# Replacements in an antibody against a Chaetomium peptidylprolyl isomerase

The target is a peptidylprolyl isomerase from Chaetomium, or possibly one domain of it. The site comprises an aromatic pocket and neighboring loops, engaged by an antibody Fv.

Target sequence: MGVTRTTHVTGDGPQPVKGQTVTIEYTGWLKDTSQPSNRGKMFDTSVGGADFVTEIGIGRLITGWDEAVLDMRVGERATLDITSDYGYGEKGFHGHIPPNADLIFDVHLKAVQ

Starting antibody: VH: EVKLEESGGGLVQPGGSMKLSCAASGFNLNDFSIDWVRQSPEKGLEWVAEIIRMMNYIAIHYAESVKGRFTVSRDDSKSSVYLQMNSLRAEDTGIYYCSGVNSDYWGQGTLVTVSA VL: QVVLTQSPGIMSASPGEKVTITCSASSSVWWLYWFQQKPGTSPKLWIYSADKLASGVPARFRGSGSGTSYSLTISRMEAEDAATYYCQQVTTSPITFGGGTKLEIK

Computed backbone of the complex, before any changes:
């Protein structure tokens, strides 16, 4: 398992099906065990802007998201702890995600359609 | 097979304009970094601009030497990225490459010559 | 911005010689890439993440270093290794390149 989901608020809504469009509010950090709550540098967030709208489970996102979000229900808030092989891997994402970076995301699944 | 192909280079007078294209084939551009890099004998390889998309993160950055004169845009329906170059100067002369996916892929380059 | 300084600018090596090319960064970086370029062709990714060989790169090549000091080493120079080598950092924007090292065969 390259992703660990810790649920903070359970959701009562529908669970996404592979290929559906989800609406998610999130913040992402590089994982850094020397920092509080293992959250190092923030590299991305949707908070304060438009929610992230995307198809799920079809390989458009990093593996950690594609797998974990399918297990969530609308209304759920969770933390995703993602190992680098389920993230951006040994190459990272140039200028933004270093090689072999583990990631922490806080996610709120707001809708499925 | 993944391929990047530049086009649109040529001869242009100082103060003129030119638009370069970078056509991508064989890969998905949803999470990508495309960089424009130019090469000249005087300066070697010089980064010009980037367009980055990573989930909700979208950013375009320019080298100081071209800021305000060059504009990057994209057309996802054509899997293409463009570099609009205005107010061209002699020092903008060089071979322009697009480079993508953490510099794994480079096009063949297109020559831009800015000369009276 | 991060300045990359390559040394030497030009060098020659006989077949079988060990070759070392260096790249020094003005501030710490965690990504250093090396590119090989031969005349009339585009640069080719040669070494990524400081020490990993790109696909098809001969095992005689090695990348090493961390922080501000990086090197590319060829254990035994071969004629086909004559090229210009560039280092590149991609840790922060703007992406920057070293000035290049032209490696010639004697």

H: and L: mark heavy- and light-chain residues, numbered sequentially along each chain; unprefixed residues are the target's. Initially, H:Met55 sits against Tyr26, Phe52, Trp65 and Phe105, while both chains hold the loop from Glu90 to Pro99.

All structures and outcomes are computed, and none has been confirmed experimentally. Each design modifies the incumbent, the best so far, and is compared with it.

## H:Ile52→Lys

When H:Ile52→Lys is introduced, predicted binding declines. The CDR-H2 isoleucine lies against Phe93 and His96, where a charge may be unwelcome, though the variant has no reliable pose to confirm this.

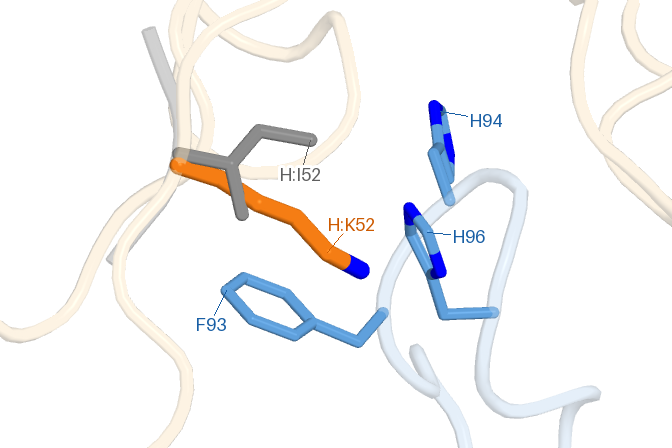
H:Ile52→Lys near Phe93, His94 and His96, with the old side chain gray, the new orange and target residues blue. In every panel, a dashed line is a polar contact in that particular model; the text counts only contacts that most of the models share.

## H:Ile52→Tyr/L:Trp31→Tyr/L:Thr91→Ile

This design is predicted to bind less tightly than the incumbent. Besides altering H:Ile52, it shrinks the CDR-L1 ring covering Gly95 and Ile97 through Pro99, and changes a threonine grazing Gly95. Its pose is uncertain, and no replacement can be singled out.

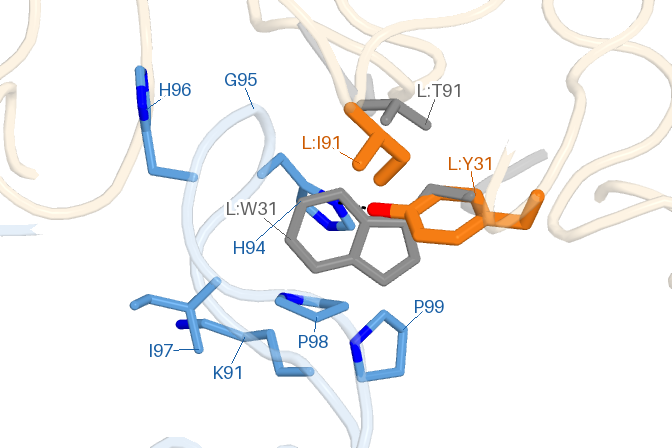
L:Trp31→Tyr/L:Thr91→Ile beside Gly95, Ile97, Pro98 and Pro99.

## H:Leu29→Arg

With H:Leu29→Arg, modelled binding improves greatly, and this design becomes the incumbent. The CDR-H1 leucine makes no consistent contact, whereas arginine rests against Arg60. Despite the like charges, its long side chain probably supplies useful packing, outweighing the loss of H:Asp35's hydrogen bond to His94.

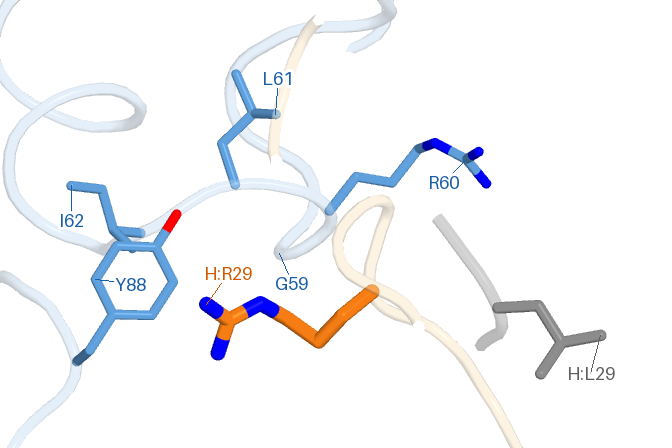
H:Leu29→Arg near Arg60, Leu61 and Ile62, with the earlier binder overlaid on the variant's pose.

## H:Phe32→Met/H:Asp35→Tyr/H:Asn102→Trp

With these replacements, predicted binding falls sharply. In the incumbent, H:Phe32 brushes Phe93, H:Asp35 brushes His94, and H:Asn102 in CDR-H3 hydrogen-bonds to the Gly92 backbone. The large new rings might crowd this loop, but the model cannot place the variant reliably.

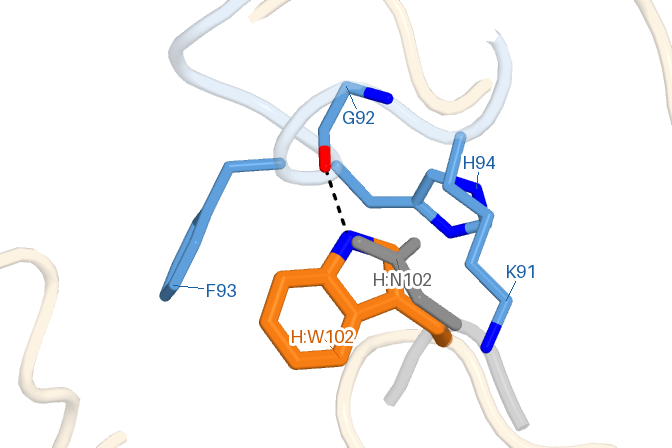
H:Asn102→Trp beside Lys91, Gly92, Phe93 and His94.

## H:Phe32→Met/H:Tyr57→Arg/L:Tyr48→Phe

This variant is expected to bind far less tightly, and its pose is unresolved. Besides changing H:Phe32, it removes the H:Tyr57 ring from His96 and the hydroxyl through which framework residue L:Tyr48 bonds to Glu90. Any of these could matter.

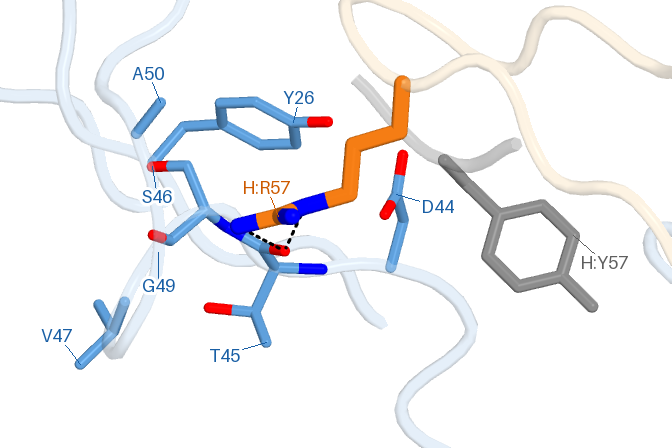
H:Tyr57→Arg near Asp44, Thr45 and Ser46.

## H:Met54→Asn/H:Met55→Tyr/L:Thr91→Asn

Here computed binding deteriorates. H:Asn54 hydrogen-bonds to Tyr88 and His96 but gives up methionine's contacts with Phe43 and Ile97. H:Tyr55 reaches Leu61 and bonds to the Ile62 backbone while losing Phe105, and L:Asn91 makes no lasting contact. The new polar bonds may not repay the lost hydrophobic packing.

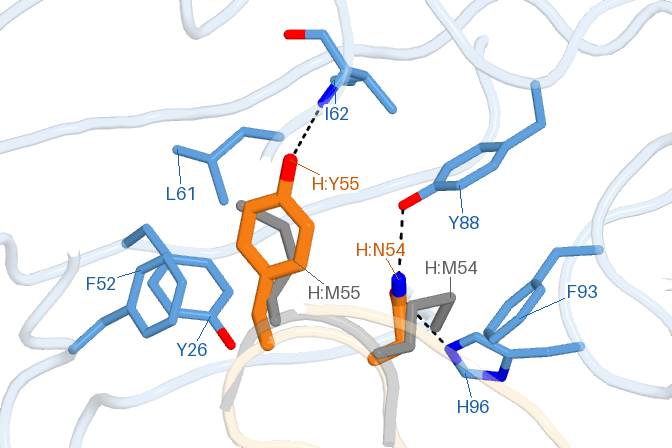
H:Met54→Asn/H:Met55→Tyr among Tyr26, Phe52, Ile62, Tyr88 and His96.

## H:Asn28→Asp/H:Phe32→Leu/H:Asn102→Lys

When these enter the incumbent, predicted binding drops steeply, leaving no dependable pose. Charges replace H:Asn28, which skims Gly59 and Arg60, and H:Asn102, the partner of Gly92. Every design replacing H:Phe32 has fared much worse, so its ring may support CDR-H1, though it is never changed alone.

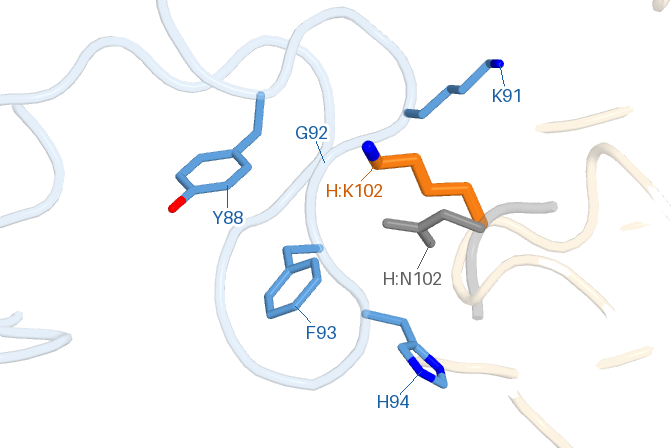
H:Asn102→Lys beside Lys91, Gly92, Phe93 and His94.

## H:Asp35→Leu/L:Trp30→Tyr/L:Trp31→His

This design is predicted to bind about as tightly as the incumbent, which stays. H:Leu35 only grazes His94, like the aspartate, and L:Tyr30 preserves contact with Pro98 and Pro99. L:His31 keeps Pro99 but releases Lys91 through His94, suggesting that tryptophan's full breadth is dispensable here.

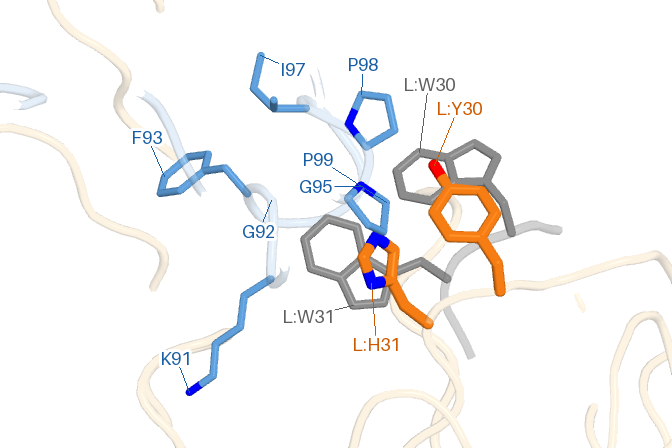
L:Trp30→Tyr/L:Trp31→His near Phe93, Pro98 and Pro99.

## H:Met55→Leu

With H:Met55→Leu, modelled binding holds steady, and methionine stays. Leucine retains Tyr26, Phe52 and Phe105 but loses Trp65, while H:Asn56 and L:Ser49 gain bonds to the target backbone. The pocket seems to accept either aliphatic side chain.

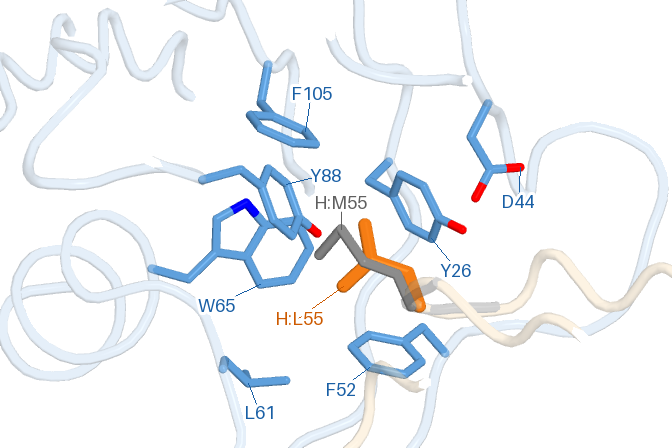
H:Met55→Leu among Tyr26, Phe52, Trp65 and Phe105.

## H:Asn30→Leu/H:Tyr57→Leu/H:Asn102→Glu

These replacements leave predicted binding about level and are not kept. H:Leu30 preserves the Phe52 contact and the main-chain bond to Arg60, adding packing against Arg60 and Leu61. H:Leu57 still meets His96, and H:Glu102 trades the Gly92 bond for bonds to His94. L:Trp31 loses Gly92 and Phe93, so gains and losses may cancel.

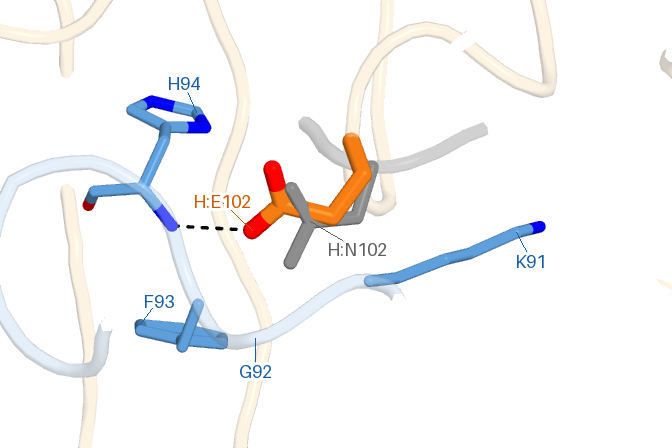
H:Asn102→Glu beside Gly92, Phe93 and His94.

## L:Thr91→Asp

The L:Thr91→Asp variant is expected to match the incumbent's binding and is set aside. Both residues make only glancing contact with Gly95, so this CDR-L3 position appears peripheral.

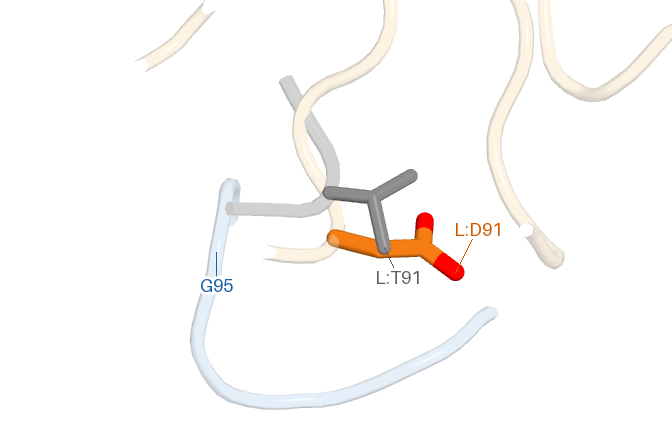
L:Thr91→Asp beside Gly95.

## H:Asn30→Ile/H:Arg53→Gln/H:Asn56→Lys

Here predicted binding improves, giving a new incumbent. H:Ile30 keeps the Phe52 contact and Arg60 main-chain bond, and H:Gln53, like arginine, only skims Phe93. H:Lys56 retains asparagine's bonds to Tyr26 and Ala50, lies along Thr45 and Ser46, and adds bonds to Asp44 and the Asp51 backbone.

Lysine's length and charge plausibly suit this acidic rim, although no design isolates it. Elsewhere, H:Arg29 reaches Leu61, H:Asp35 regains its His94 bond, and the H:Met55 backbone bonds to Asp44.

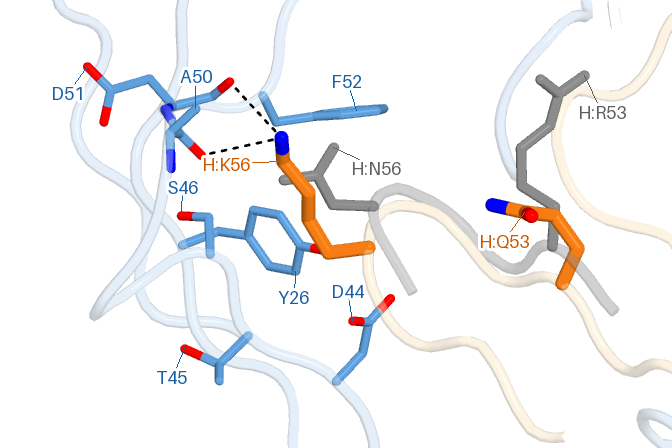
H:Arg53→Gln/H:Asn56→Lys with Tyr26, Asp44, Ala50 and Asp51.

## H:Met55→Leu alongside H:Lys56

When H:Met55→Leu is introduced into this incumbent, computed binding is about unchanged, and methionine remains. Leucine keeps Tyr26, Phe52, Trp65 and the main-chain bond to Asp44, but loses Leu61 and Phe105. Apparently the pocket tolerates some variation in how it is filled.

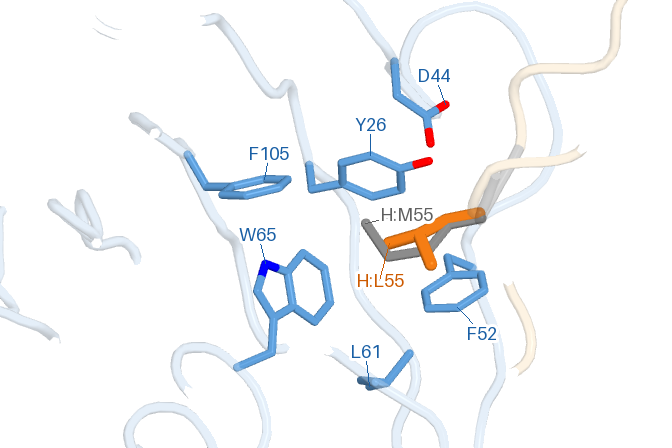
H:Met55→Leu among Tyr26, Phe52, Leu61, Trp65 and Phe105.

## H:Ser33→Asp

The H:Ser33→Asp variant is predicted to bind far less tightly. The CDR-H1 serine sits against Phe93, and burying a carboxylate beside that ring is probably costly. Without a trustworthy pose, this remains an inference.

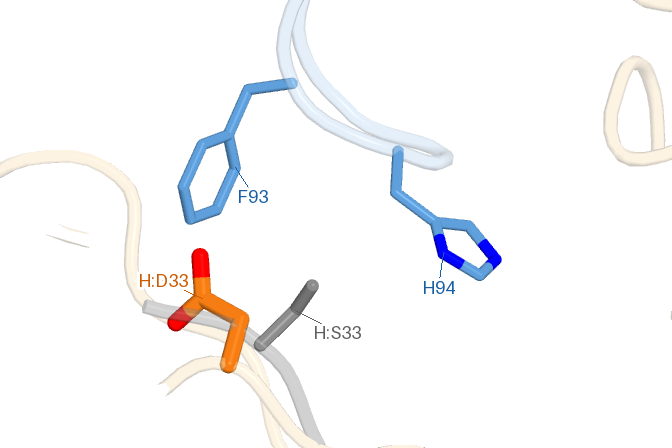
H:Ser33→Asp near Phe93 and His94, with the variant overlaid on the earlier design's pose.

## H:Ile30→Leu/H:Ser33→Gly/L:Tyr48→Lys

Here modelled binding weakens. H:Leu30 adds Leu61, but H:Gly33 scarcely reaches Phe93, and L:Lys48 loses tyrosine's hold on Glu90 and Lys91. H:Asp31 also loses its bond to Tyr88. A new salt bridge from L:Lys52 to Glu90 seemingly cannot make up for these losses.

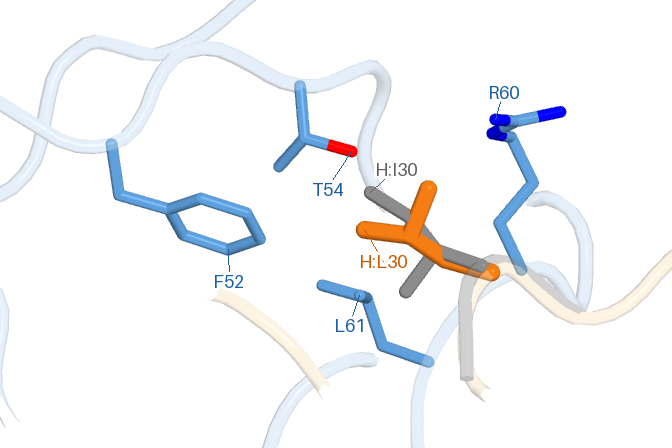
H:Ile30→Leu near Phe52, Arg60 and Leu61.

## H:Ser33→Thr/H:Lys56→Arg/L:Ile95→Leu

With these replacements, predicted binding holds steady, so the incumbent stands. H:Thr33 keeps Phe93 and adds His94, while L:Leu95 in CDR-L3 withdraws somewhat from His94. H:Arg56 reproduces lysine's contacts, suggesting that either long, basic side chain fits.

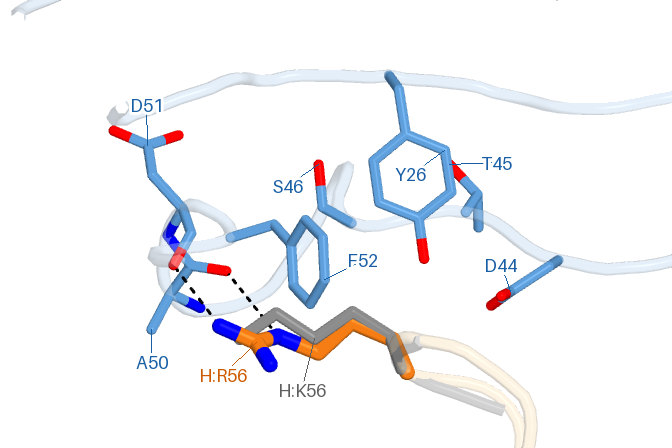
H:Lys56→Arg among Tyr26, Asp44, Ala50 and Asp51.

## What this target wants from a binder

The best design carries H:Leu29→Arg/H:Asn30→Ile/H:Arg53→Gln/H:Asn56→Lys. It has a confidently modelled interface and is predicted to bind far better than the starting antibody.

Final antibody: VH: EVKLEESGGGLVQPGGSMKLSCAASGFNRIDFSIDWVRQSPEKGLEWVAEIIQMMKYIAIHYAESVKGRFTVSRDDSKSSVYLQMNSLRAEDTGIYYCSGVNSDYWGQGTLVTVSA VL: QVVLTQSPGIMSASPGEKVTITCSASSSVWWLYWFQQKPGTSPKLWIYSADKLASGVPARFRGSGSGTSYSLTISRMEAEDAATYYCQQVTTSPITFGGGTKLEIK

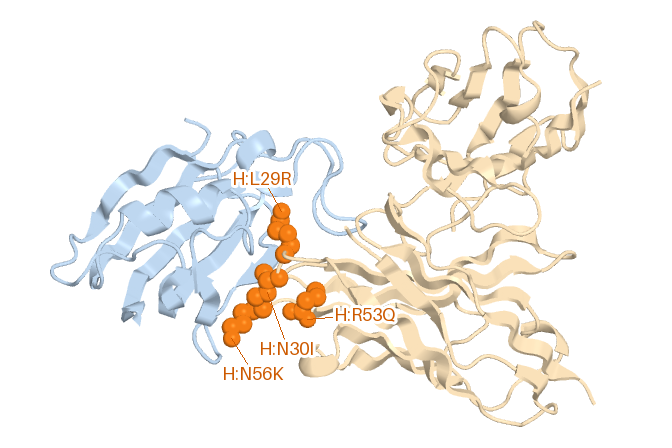
The final complex, with the target pale blue, the binder pale orange and side chains differing from the start as orange spheres.

The predictions favor a hydrophobic CDR-H2 core: H:Ile52 and H:Met54 against Phe93, and methionine or leucine at H:55 in the aromatic pocket. Around it, they favor H:Arg29 along Arg60 to Ile62, the clearest single gain, and lysine or arginine at H:56 along the rim from Asp44 to Asp51.

On the Glu90 to Pro99 loop, they favor a small, neutral side chain at H:33, L:Tyr48 against Glu90, and rings at L:30 and L:31 over the prolines. H:Asn102 supplies backbone-directed hydrogen bonds, and H:Asp104 pairs with Lys91 in a salt bridge whose importance is untested.

The predictions argue most directly against lysine at H:52 and aspartate at H:33, both charges beside Phe93. Replacing H:Phe32 or L:Tyr48, making H:54 polar, or putting tryptophan or lysine at H:102 also looks risky, though that evidence comes only from combined replacements.